# Designing a minibinder against a Vibrio outer membrane protein

Our target is an outer membrane protein from Vibrio.

Target sequence: MKKLLITIALLLPSTVWAEGTGISVGIDYAISHNTFKLEGDNINTETDDNSSSVGLNLGILQGQEGKWFFSYQHESFDEPTYDATSDTLNYFSLGYQRNFMMSNRLSPYIKGSLGYGKIDVSGYDQSSATITGFRIGGGISYSMQPNLFLLAGIDYQYRSWDSLYLGHGNVVEISETSFIGNIGIEYHF

Starting binder sequence: DEELFEKLLTLLLAAPERGQQMDSPADKIKLAADVTDAMLELIEAAEDGDDVDFDEAFDKAFGS

Every structure here is computed, and every gain or loss in binding is a prediction that has not been measured.

## Trial 1: L8F/L40I

We begin on both of the binder's main helices. L8, in the first, rests against target I27, while L40, in the second, meets target K3, I6 and L56.

The pair is predicted to weaken binding, so the starting design remains our best so far, the incumbent. No reliable pose emerges. The larger ring or isoleucine's branch near the backbone might disturb the fit, but we cannot tell which.

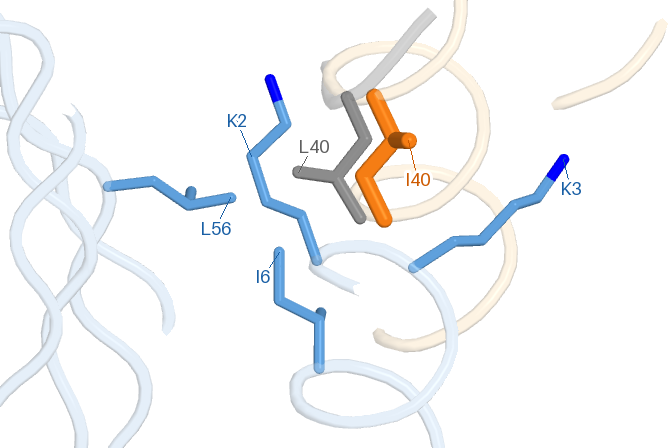
L40I near target K2, K3, I6 and L56, with the old side chain gray, the new one orange and target residues blue. Only one of the repeated predictions is pictured each time, with dashes for its possible hydrogen bonds; the description keeps to bonds found in a majority of the models.

## Trial 2: E2A/P16A

Binder E2 has no lasting contact, and P16, in the first helix, lies against target Y187.

The modelled interface improves, and we keep both substitutions. A2 grazes target Y29, and A16 preserves the Y187 contact. Alanine restores the backbone hydrogen-bond donor that proline lacks, so a steadier helix is plausible, though either substitution could be responsible.

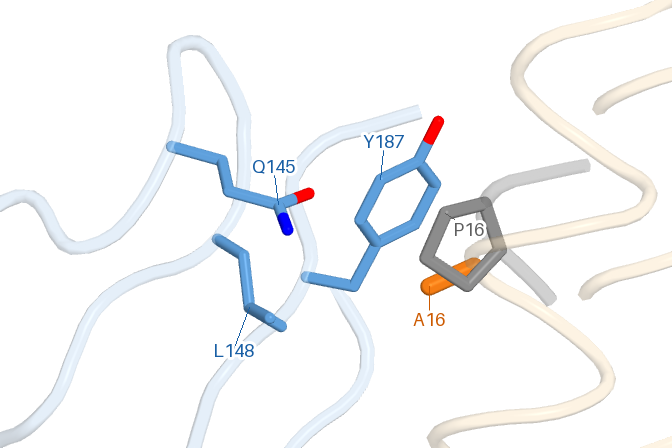
P16A beside target Q145, L148 and Y187.

## Trial 3: A2D/L8A/L13A

Along the first helix, A2 brushes target Y29, L8 touches target I27, and L13 touches target L148.

This variant ranks far lower, and we set it aside. It cannot be placed with confidence. Shortening both leucines probably removes useful hydrophobic surface, although the added charge may also matter.

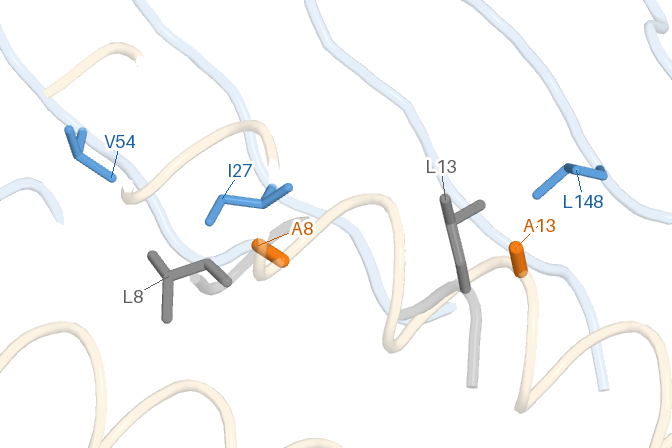
L8A and L13A with target I27, V54 and L148.

## Trial 4: A16L/Q20F

Binder A16 and Q20 both lean on target Y187. Q20 also forms a hydrogen bond to target Q145 and a backbone one to Y187.

Predicted binding weakens sharply, leaving the incumbent in place. With no dependable pose, we can only infer why: phenylalanine cannot make glutamine's side-chain hydrogen bonds, and both larger residues may crowd the tyrosine.

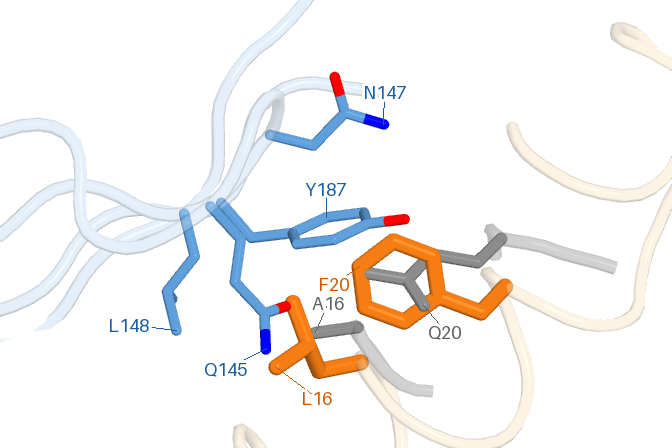
Q20F and A16L near target Q145, N147, L148 and Y187.

## Trial 5: L9F/M39F

Now consider target I27. Binder L9 touches it along with target I185, and binder M39 reaches it from the second helix, along with target L56.

The modelled interface deteriorates badly, and neither substitution stays. The binding mode is uncertain. Perhaps rigid rings are too bulky where both helices converge on the same strand.

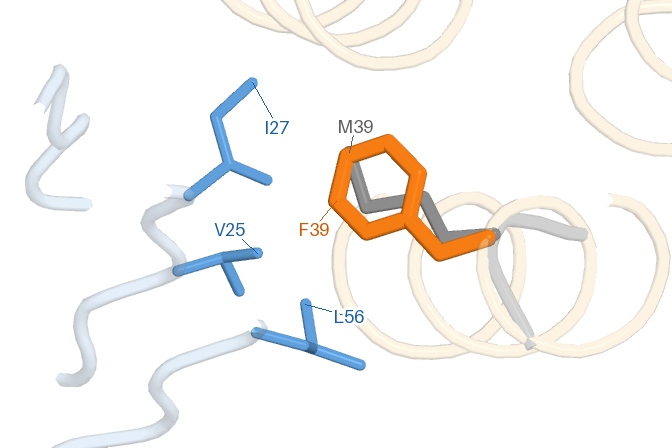
M39F with target V25, I27 and L56.

## Trial 6: E6A/L9A

Binder E6 has no regular partner on the target, while L9 sits against target I27 and I185.

These substitutions are predicted to strengthen binding, giving us a new incumbent. A6 remains out of contact, A9 only skims the isoleucines, and binder L12 loses target I27. The contacts do not explain the gain, though alanine's preference for helices might contribute.

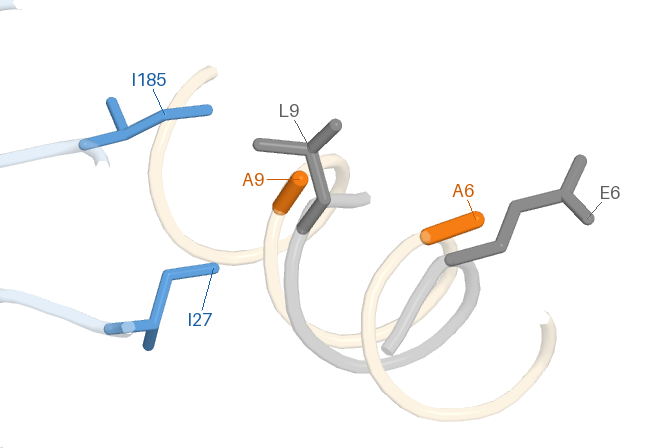
E6A and L9A, shown with target I27 and I185.

## Trial 7: D1L/L8A/A9L/D48N

At the binder's tip, D1 lightly touches target Y29 and V54. L8 meets target I27, A9 skims target I27 and I185, and D48 has no consistent contact.

The combination ranks much lower and is dropped. It has no trustworthy pose. L8A has now appeared in two large setbacks, which suggests that position 8 needs more than a methyl group, but it has never been changed alone.

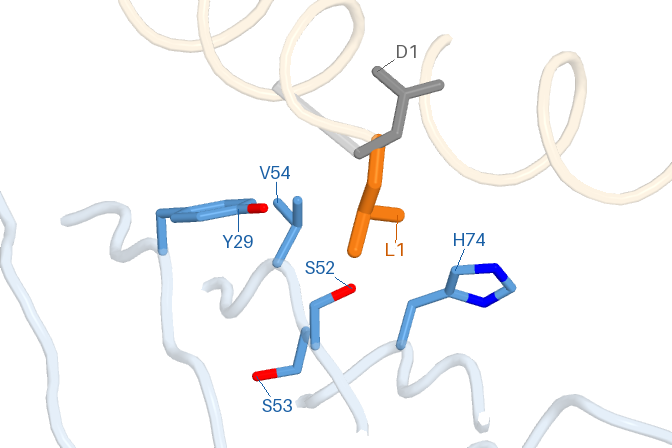
D1L near target Y29, S52, S53, V54 and H74.

## Trial 8: L12Y/L13M/A33G

Binder L12 lies across target V25 and I185, and L13 meets target L148. A33, in the second helix, makes no lasting contact.

We see a large predicted loss of binding and keep the incumbent. The model settles on no clear pose. Tyrosine's ring and hydroxyl may suit this aliphatic patch poorly, though the other substitutions could contribute.

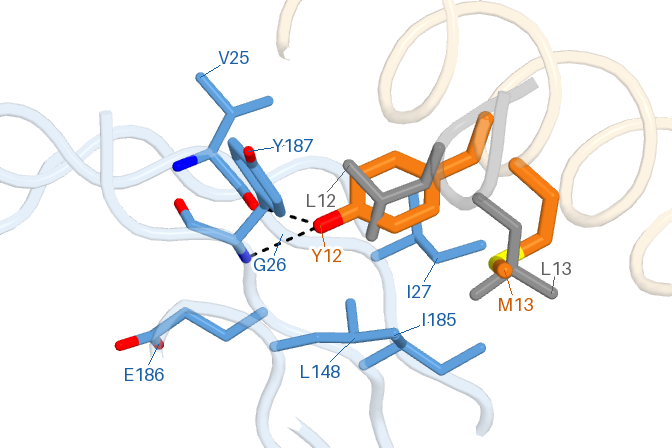
L12Y and L13M beside target V25, I27, L148, I185 and Y187.

## Trial 9: L12I/D37A

Binder L12, on target V25 and I185, becomes its isomer. D37, in the second helix, has no steady target partner.

The modelled interface deteriorates markedly, so the pair is discarded. Yet I12 keeps its neighbours and adds target I27, binder A16 gains target L148, and A37 stays out of contact. Binder Q20, however, loses its hydrogen bond to target Q145 and its packing against Y187. That may be costly, but the contacts do not identify the substitution responsible.

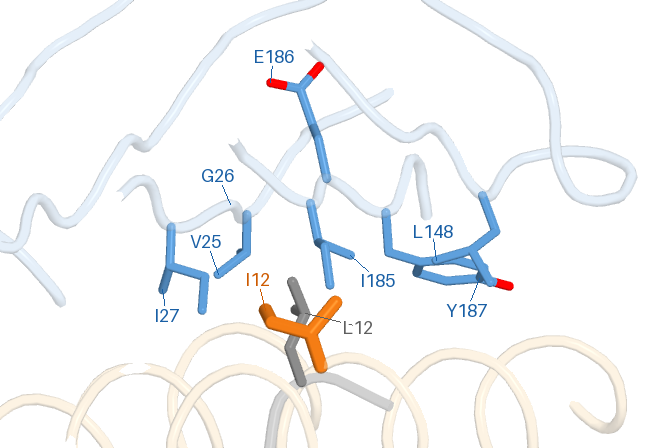
L12I among target V25, I27, L148, I185 and Y187.

## Trial 10: D1E/L8F

We return to binder D1, which grazes target Y29 and V54, and L8, which rests on target I27.

The variant ranks lower and is not kept. E1 reaches target Y29, S52, S53, H74 and S76, hydrogen bonding to H74, while F8 spans target I27, V54 and L56. Binder E47 meanwhile loses its hydrogen bond to target N90. One reading is that the longer tip disturbs this polar cluster; another is that F8, also present in trial 1, fits poorly. Notice that more contact need not mean a better design.

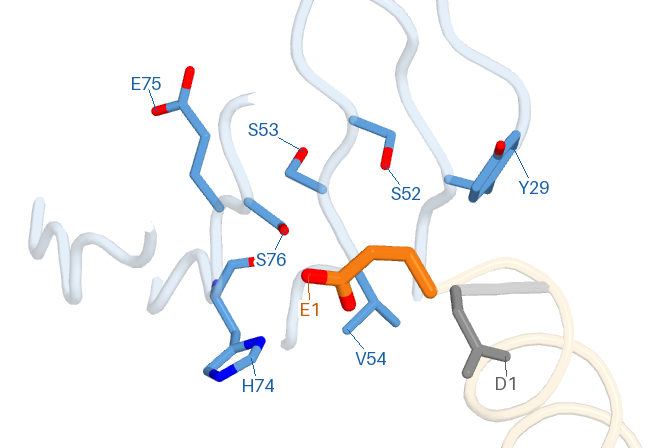
D1E with target Y29, S52, S53, V54, H74 and S76.

## Trial 11: D1E/A2Y/I29T/A32L

Binder D1 brushes target Y29 and V54, and A2 brushes Y29. In the second helix, I29 meets target S14 and W17, and A32 meets target F189.

Together these are predicted to weaken binding greatly, and the incumbent stands. No credible pose is available. Leucine may crowd F189, or threonine may give up hydrophobic contact, but we cannot separate the effects.

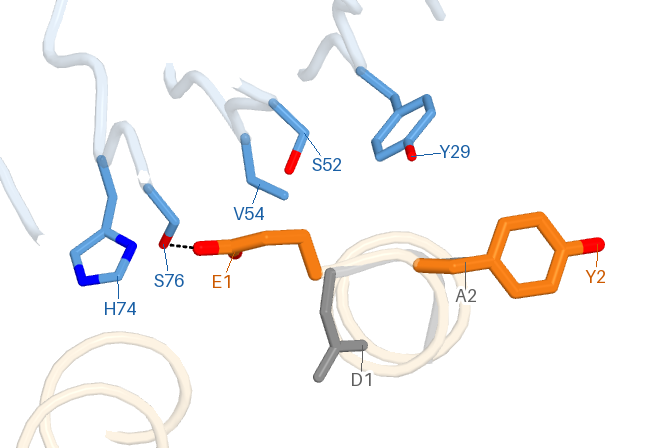
D1E and A2Y near target Y29, S52, V54, H74 and S76.

## Trial 12: L8M/G19N

In the first helix, L8 contacts target I27, while G19 only just reaches target Y187.

Here the modelled interface improves, and both substitutions go forward. M8 extends to target V54 while keeping I27. N19 hydrogen bonds to target Y187 and lies against it and F189, although binder Q20 and K28 give up some packing. Methionine plausibly offers reach without a ring's rigidity, and asparagine supplies a polar side chain where there was none. Either or both may help.

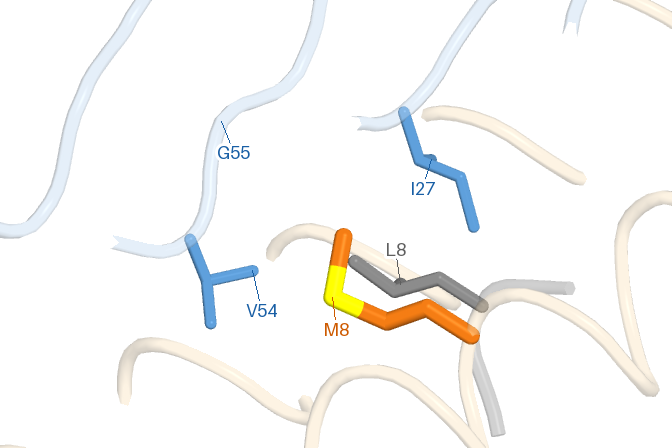
L8M beside target I27, V54 and G55.

## Trial 13: L11I/L12I/M39L/A57V

Binder L12 touches target V25 and I185, and M39 touches target I27 and L56. Neither L11 nor A57, in the third helix, has a persistent contact.

This design ranks higher and becomes the incumbent. I12 adds target I27, L39 keeps the same partners, and I11 and V57 remain uninvolved. Branched aliphatic residues may fit these strands well. Because L12I also appeared in trial 9, that setback may reflect D37A or the different surrounding sequence.

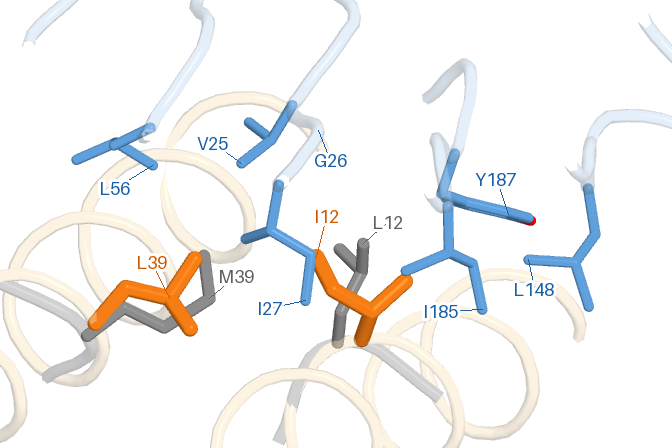
L12I and M39L with target V25, I27, L56, I185 and Y187.

## Trial 14: N19Q/L31F

Binder N19 hydrogen bonds to target Y187 and lies against it and F189. L31 meets F189 from the second helix.

Binding is predicted to weaken substantially, so we retain neither. Q19 keeps the hydrogen bond and F31 still touches F189, but binder positions 15 and 19 both lose that ring, and L40 loses target Y72. The larger side chains may disrupt a close fit around F189.

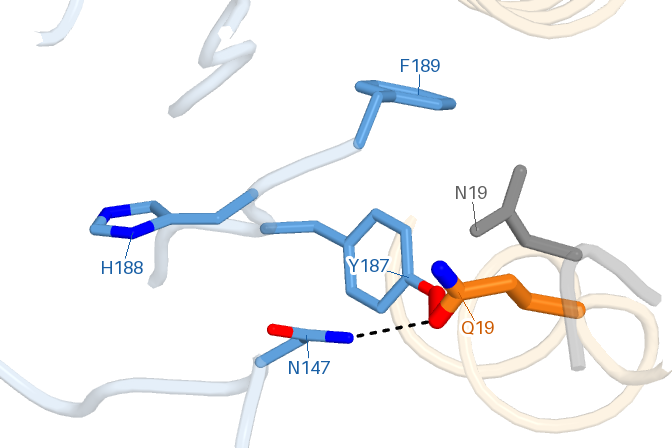
N19Q near target N147, Y187, H188 and F189.

## Trial 15: F5M/A33G/G63N

Binder F5, in the first helix, covers target I27, D28 and Y29. A33 and G63, in the tail, have no stable contacts.

The trio is predicted to strengthen binding, and we carry it forward. M5 keeps those partners and adds target V54, while G33 and N63 stay out of contact. Binder V35 gains target F189, and I43 trades target H74 for V54. A flexible methionine may let the helices settle better, although its effect is not isolated.

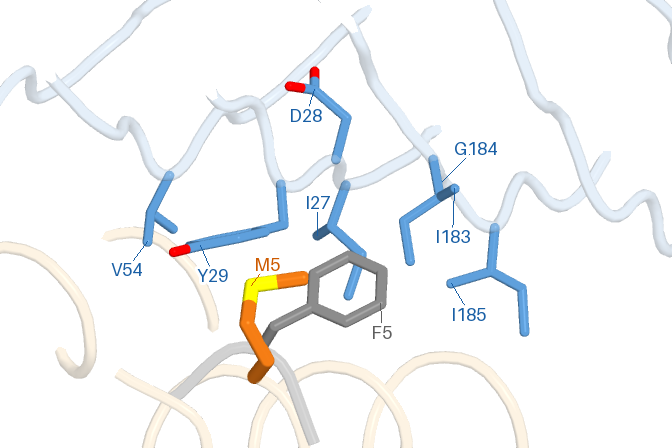
F5M with target I27, D28, Y29, V54 and I185.

## Trial 16: I12A/L13I/A32E/E47D

Binder I12 spans target V25, I27 and I185, L13 touches I185, and A32 touches target F189. E47 forms a salt bridge with target K2, hydrogen bonds to target Y72 and N90, and rests on H74.

The result ranks far below the incumbent and is dropped. Without a reliable pose, several explanations remain open: alanine removes hydrophobic bulk, glutamate puts charge beside an aromatic ring, and aspartate may fall short of its polar partners.

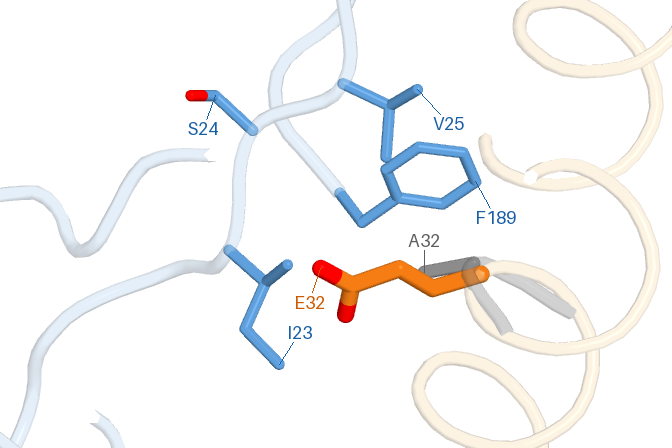
A32E near target I23, S24, V25 and F189, with the variant overlaid on the earlier design's pose.

## What the predictions favor

The best design comes from trial 15. It ranks far higher than the start, and its interface is predicted with confidence.

Final binder sequence: DAELMAKMATIILAAAERNQQMDSPADKIKLAGDVTDALLELIEAAEDGDDVDFDEVFDKAFNS

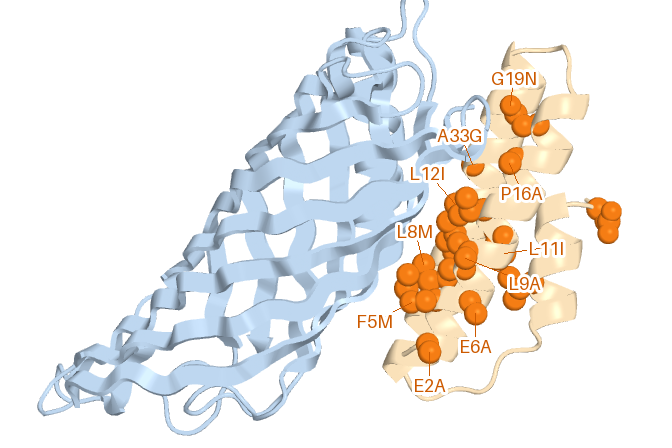
The whole final complex, with the target pale blue, the binder pale orange and side chains that differ from the start as orange spheres.

So what does this target want? Substitutions always came in groups, so these preferences are inferences. The predictions favor flexible or branched hydrophobic side chains over target V25, I27, V54, L56 and I185: methionine at binder positions 5 and 8, isoleucine at 12 and 43, and leucine at 13 and 39. Position 9 can be as small as alanine.

Around target Y187 and F189, they favor alanine at binder positions 15, 16 and 32, a hydrogen-bonding asparagine at 19, and leucine at 31. At the other end, binder L40 meets target K3, I6 and Y72, while E47 supplies the charge and reach for target K2, Y72 and N90.

What should we avoid? Every variant that introduced an aromatic ring ranked lower, as did those that cut positions 8, 12 or 13 to alanine or enlarged 16 or 32. The predictions favor a close aliphatic fit, with polar partners preserved at its edges.